Biochemist: A phenylalanine sits on one strand of this PH domain-containing protein, its aromatic ring available to a partner. Our binder is a 71-residue minibinder.

The target sequence is: MIPTPLHEAPATDSVLLSFDGRVLEVFGYVDAARYHIWEEPRLEFRPGRSRRLTITTKHGRRHSILYDPHRLVGLQALADRLARSRPEGSER

The starting binder is: MKARLLLRSFRRFFRRSLPEIRRSGEEREEYKRMFRRFRRFILKQAAKEGVEEEIAREMREDFREFFGEDL

The predicted pose of the binder on its target:
């Protein structure tokens, strides 16, 4: 199988998300964390005026970060790739 | 200083991850790639703050601490 390319998406100048097809990595001032794809990490974008996304896993872990509005398209692309990469990932 | 805050978070993570790093093989190599990726990100901020060379020197020492290899 051809290795999946790394997908990087900054949320701000100080927060970077990256996904290589197996592991989502989050790096910022407070945390650096790794989420394996079988934890089914999801990016949930909060409706309303706050520019916040939340990373959740199937086991209930939550991590919220702020993002710059102009970076939203890149973050949504990463979220779509996470969804496509989930194992047997047709259920919500 | 934003670069120092990023470096602090980075070091905390890698020190916490030492058991995985000390297992040889693909997981260790994934952590090296992560180190280099986050290093680029940190050094961009450090350059804006005029401390790029200082932070780069510290991160070369960190790499040796975490991986036992030269960057």
């Amino acid at each position: 199988m051809i290795p999946t390319p790394l997908h990087e998406a900054p949320a701000t100048d100080s927060v970077l998300l990256s996904f290589d097809g197996r592991v989502l990595e989050v790096f910022g001032y407070v945390d650096a964390a790794r989420y394996h794809i079988w934890e089914e990490p999801r990016l949930e974008f909060r409706p309303g005026r706050s520019r916040r996304l939340t990373i959740t896993t199937k086991h209930g872990r939550r991590h919220s970060i702020l993002y710059d509005p102009h970076r939203l398209v890149g973050l949504q692309a990463l979220a779509d790739r996470l969804a496509r990469s989930r194992p047997e990932g047709s259920e919500r | 200083m934003k670069a120092r805050l990023l470096l602090r978070s980075f070091r905390r993570f890698f020190r916490r991850s030492l058991p995985e790093i000390r297992r040889s093989g693909e997981e260790r190599e994934e952590y090296k790639r992560m180190f280099r990726r986050f290093r680029r990100f940190i050094l961009k901020q450090a350059a804006k703050e005029g401390v790029e060379e200082e932070i780069a020197r510290e991160m070369r020492e960190d790499f040796r601490e975490f991986f036992g290899e030269d960057l």

How do they meet?

Structural biologist: Every structure and binding effect here is a computed estimate, awaiting experimental confirmation. That phenylalanine is the target's F27, contacted by binder L6 and F10 from helix 1 and F38, F41 and I42 from helix 2. Nearby, the target's E25 and R34 form salt bridges with the binder. Each mutant is made from the best design so far, the incumbent, and compared with it.

Biochemist: What do M34Q and F38A do?

Structural biologist: The pair is predicted to be harmful. Binder M34 lies against the target's E25 and R34, and F38 against its F27. The mutant has no reliable docking, so its contacts are unknown, but a polar glutamine and a tiny alanine plausibly offer too little nonpolar surface.

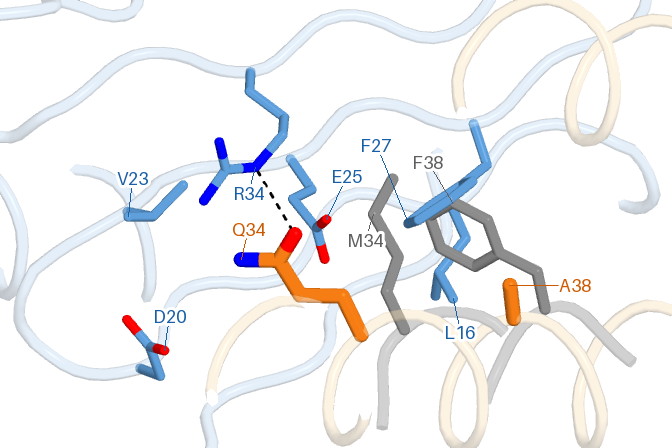
M34Q and F38A near target E25, F27 and R34, with old side chains gray, new ones orange and target residues blue. These views use one predicted model apiece and draw its polar contacts as dashes; a bond that most other predictions lack is treated as absent in the text.

Biochemist: And R11K with R40K?

Structural biologist: They are predicted to be harmless, with no gain either, so the incumbent stays. Binder position 11 makes no lasting contact with either side chain, and lysine at 40 gives up only a glancing touch on target E8. Both keep their positive charge.

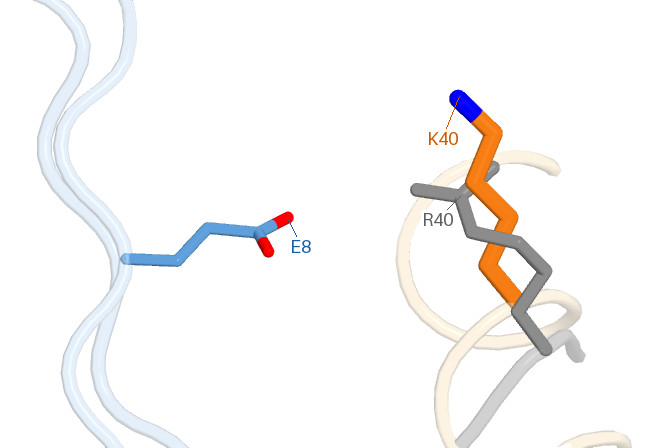
R40K beside target E8.

Biochemist: How about R40N and F41K?

Structural biologist: That mutant is inferior by the score. Binder F41 spreads across target D13, S14, V15, L16 and F27. No dependable complex emerges, perhaps because a charged lysine suits that partly greasy patch poorly, though removing the charge at 40 may contribute.

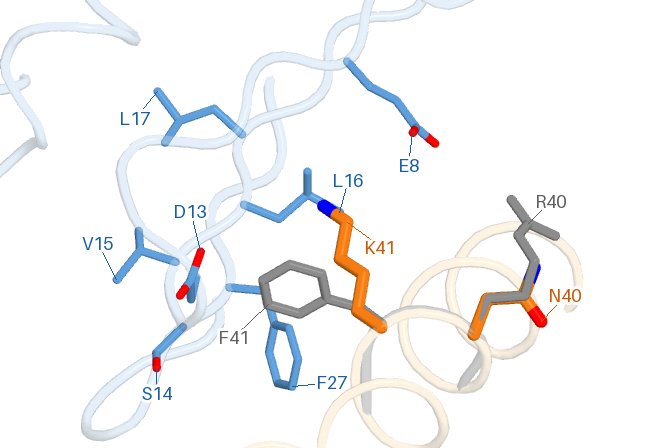
R40N and F41K overlaid on the incumbent's pose, near target E8, L16 and F27.

Biochemist: Take L6M, R37H and I42F.

Structural biologist: Together they are predicted to be harmful. Binder L6 touches target F27, G28 and Y29, and I42 also meets F27. Binder R37 rests on the target's L6 and E8 and pairs with its E25. The new arrangement is uncertain, but a shorter, mostly neutral histidine would struggle to keep that salt bridge.

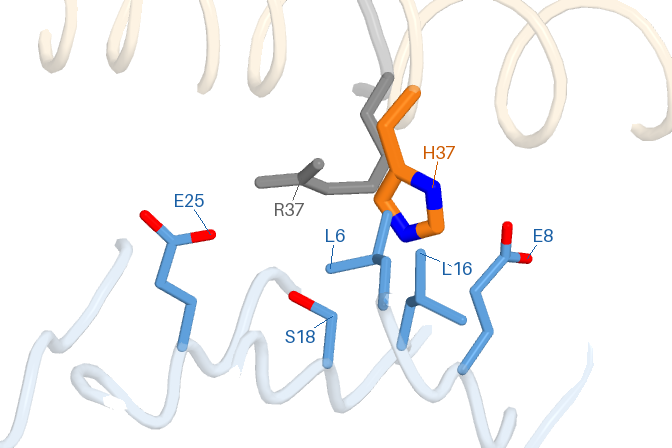
R37H near target L6, E8 and E25.

Biochemist: What of F13Y, F38L and F41Y?

Structural biologist: The result is inferior by the score. Binder F13 covers target A32 and R34, while the other two rings meet F27. The substitutions are conservative, yet the mutant cannot be placed with confidence. Added hydroxyls may fit badly, though no single mutation can be blamed.

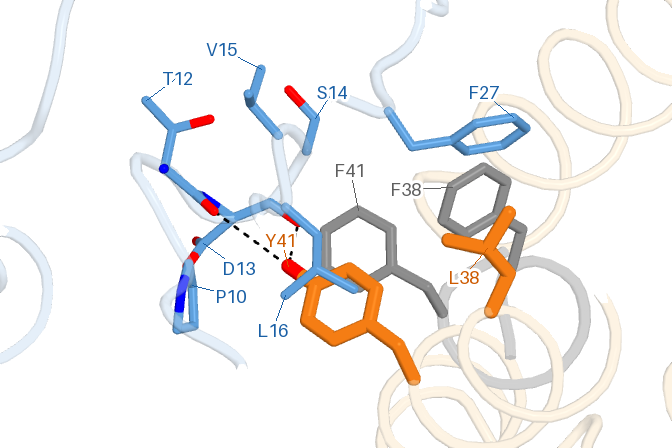
F38L and F41Y near target V15, L16 and F27.

Biochemist: Suppose F41Y comes with L5I and S9L.

Structural biologist: That is predicted to be very harmful. Binder L5 and S9 lean on target Y29, and S9 hydrogen-bonds to the backbone of target G28 and D31. Leucine has no hydroxyl for those bonds and needs more room, which might explain why no convincing complex forms.

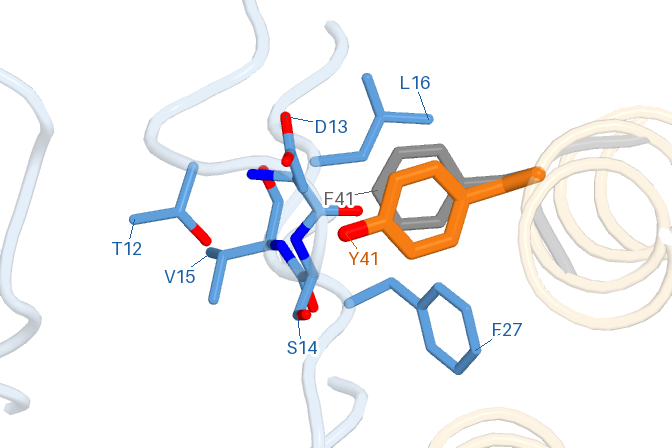
F41Y overlaid on the incumbent's pose, near target D13, L16 and F27.

Biochemist: Where do Y31D, R37A and F38M leave us?

Structural biologist: With a mutant inferior by the score. Binder Y31 only grazes target R34, and F38 meets target F27. The new contacts are unresolved, but alanine at 37 cannot form the salt bridge to target E25, a likely cost.

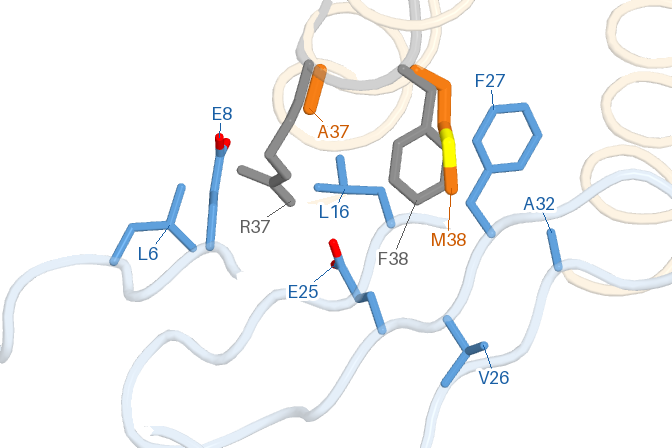
R37A and F38M overlaid on the incumbent's pose, near target E8, E25 and F27.

Biochemist: And R37Q with F38Y?

Structural biologist: This combination is predicted to be harmful. Glutamine lacks the charge that complements target E25, and tyrosine adds a polar group where the old ring meets target F27. Either could matter, as the modelled placement is unreliable.

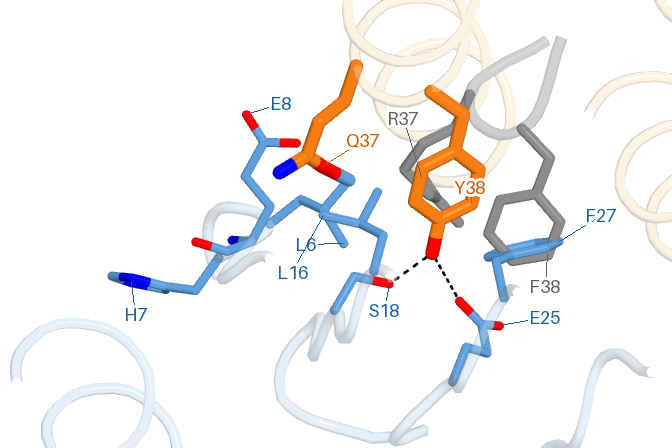
R37Q and F38Y near target E8, E25 and F27.

Biochemist: What happens with R37H and F41I?

Structural biologist: By the score, it is inferior. There is no trustworthy complex to inspect. I suspect a weakened pairing with target E25, and isoleucine may not span the patch from target D13 to F27 as the flat ring does.

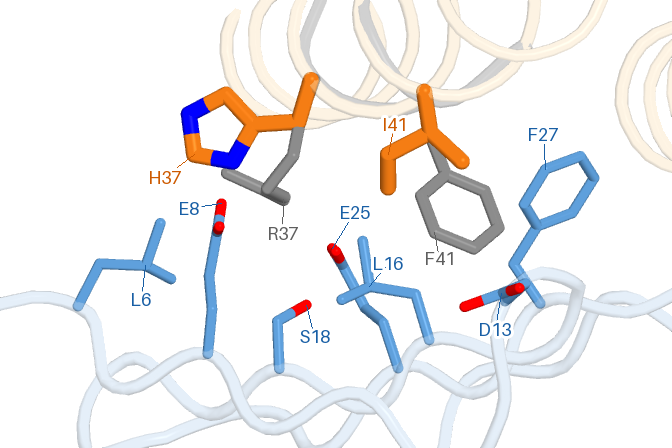
R37H and F41I overlaid on the incumbent's pose, near target L16, E25 and F27.

Biochemist: Consider F13G and E26D.

Structural biologist: They are predicted to be severely harmful. Binder E26 has no persistent contact, so suspicion falls on glycine, which removes the ring covering target A32 and R34 and tends to loosen helices. With the binding mode unclear, that remains an inference.

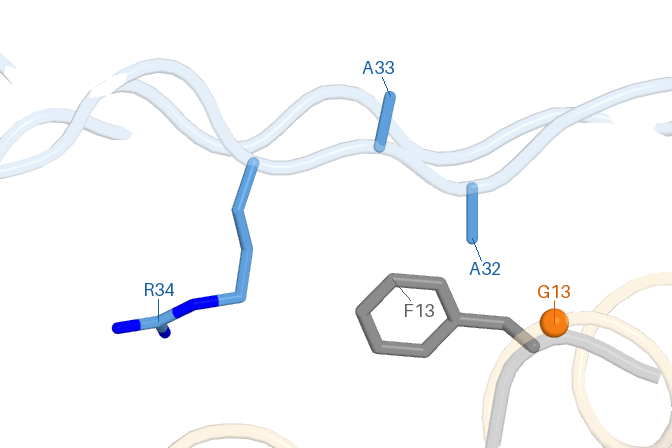
F13G overlaid on the incumbent's pose, near target A32, A33 and R34.

Biochemist: How do L6F, F13W and R37V fare?

Structural biologist: The trio is inferior by the score and finds no settled position. Larger rings might crowd the target around Y29 and A32, while valine cannot replace the salt bridge to its E25.

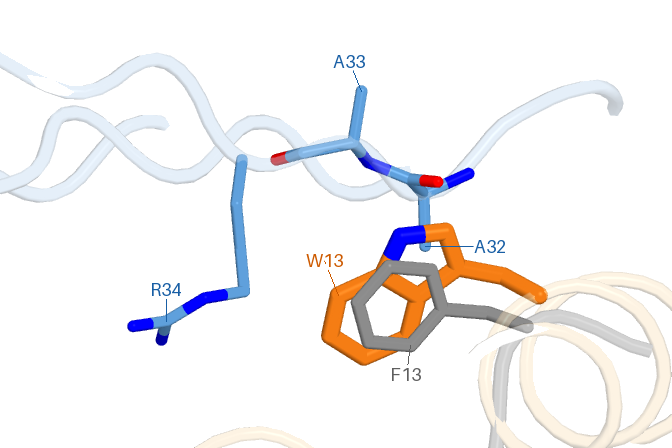
F13W overlaid on the incumbent's pose, near target A32, A33 and R34.

Biochemist: What about E30S, Y31L and Q45N?

Structural biologist: This mutant is superior by the score and becomes the incumbent. Binder position 30 trades its salt bridge with target R34 for a hydrogen bond, and L31 nestles against that arginine where tyrosine only brushed it. Binder E27 now forms the salt bridge and also hydrogen-bonds to target H36. Binder N45 lightly touches target D13, and F38 gains contact with target E25. A better fit around R34 may be the reason, though the mutations share the credit.

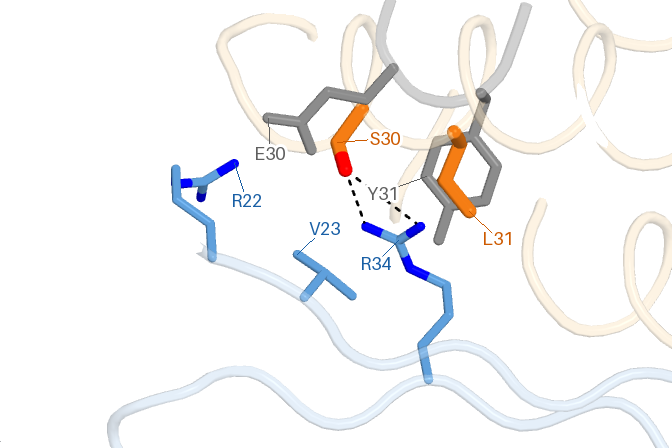
E30S and Y31L near target R22, V23 and R34.

Biochemist: On that background, what do R33W and R37T do?

Structural biologist: They are predicted to be strongly harmful. Binder W33 gains contact with target L6, and T37 touches target L6 and E8, but the salt bridge to E25 disappears. Binder S30 and L31 also let go of target R34, and E27 of target H36. Binder F41, N45 and K48 pick up contacts with target D13, which apparently do not compensate.

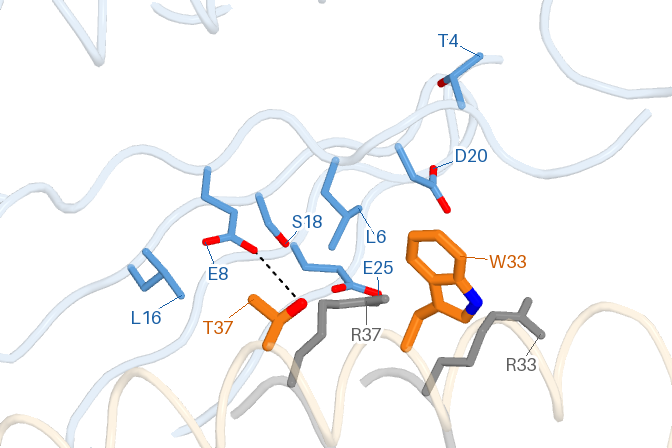
R33W and R37T near target L6, E8 and E25.

Biochemist: And E26P with F38I?

Structural biologist: The pair is predicted to be helpful, and both carry forward. Proline gives up a salt bridge that binder E26 makes with target R22 in the incumbent. Isoleucine keeps contact with target F27 but loses L16 and E25, while binder F41 reaches target D13. The contacts don't readily explain the gain, but position 38 evidently need not be aromatic.

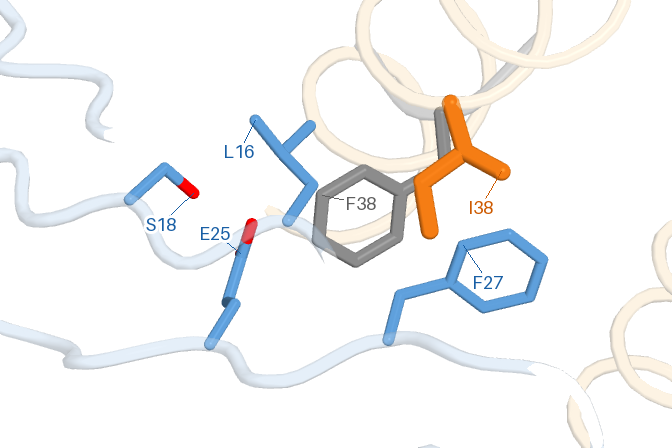
F38I near target L16, E25 and F27.

Biochemist: What comes of F10E and K44A?

Structural biologist: A mutant superior by the score, our new incumbent. Binder E10 still lies against target F27, presumably through its methylene groups, and S9 now touches that ring too. Position 44 has no stable contact before or after. These small shifts leave the cause unclear.

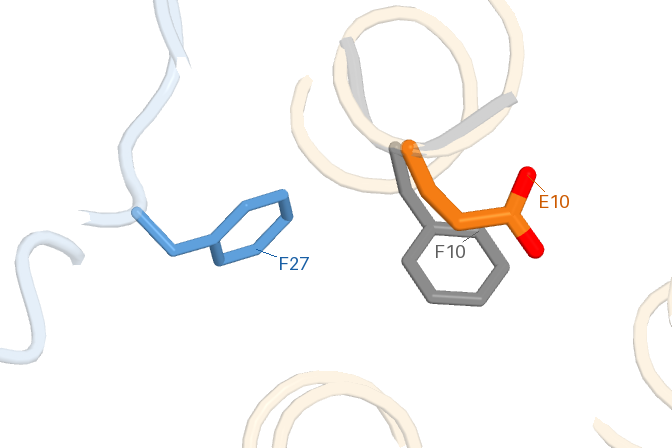
F10E beside target F27.

Biochemist: How about R40E and F41L?

Structural biologist: That is predicted to be very harmful. In the incumbent, binder R40 forms a salt bridge with target E8, which glutamate would be expected to repel. Leucine also offers less surface than the ring spanning target D13 through L16 and F27. Both explanations are tentative, since the mutant docks unconvincingly.

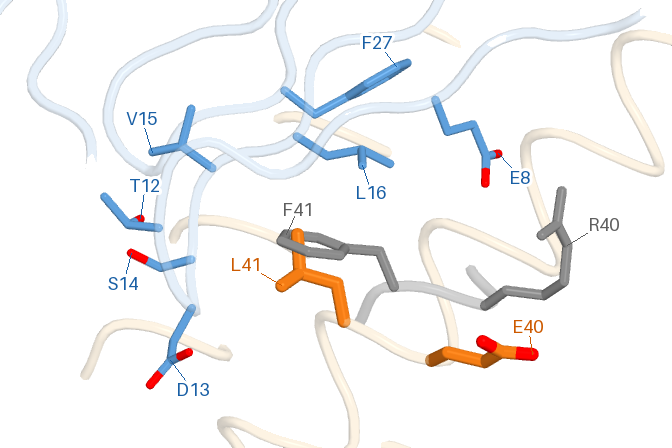
R40E and F41L near target E8, L16 and F27.

Biochemist: Which design comes out best overall?

Structural biologist: The one carrying F10E, E26P, E30S, Y31L, F38I, K44A and Q45N. It is far superior to the start by the score, with a confidently modelled interface.

Its sequence is: MKARLLLRSERRFFRRSLPEIRRSGPERESLKRMFRRIRRFILANAAKEGVEEEIAREMREDFREFFGEDL

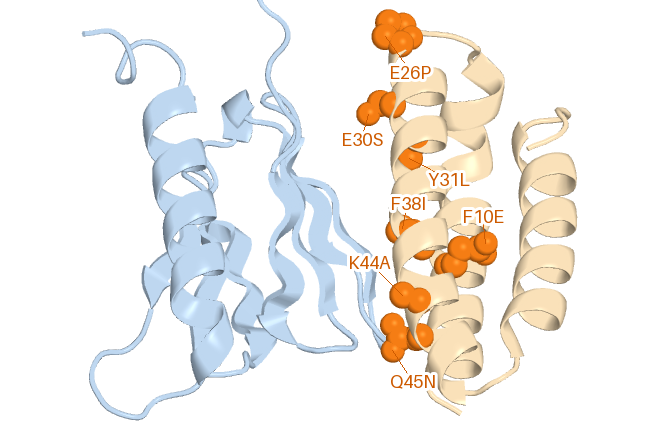
The final complex, with the target pale blue, the binder pale orange and side chains that differ from the start as orange spheres.

Biochemist: So what does this target want from a binder?

Structural biologist: The predictions favor nonpolar cover for target F27 from binder L6, I38, F41 and I42, with glutamate accommodated at 10. They favor a small hydrogen-bonding serine at 9, beside the target's G28 and Y29, and phenylalanine at 13, over its A32 and R34. Target R34 suits an acid at binder position 27, serine at 30, and nonpolar leucine and methionine at 31 and 34. The target's E25 and E8 suit arginines at binder positions 37 and 40.

They argue against replacing binder F13, R37 or F41, since every mutant that does so falls behind, and against bulk at 9 or an acid at 40. Those changes always come with other mutations, so each individual preference remains an inference.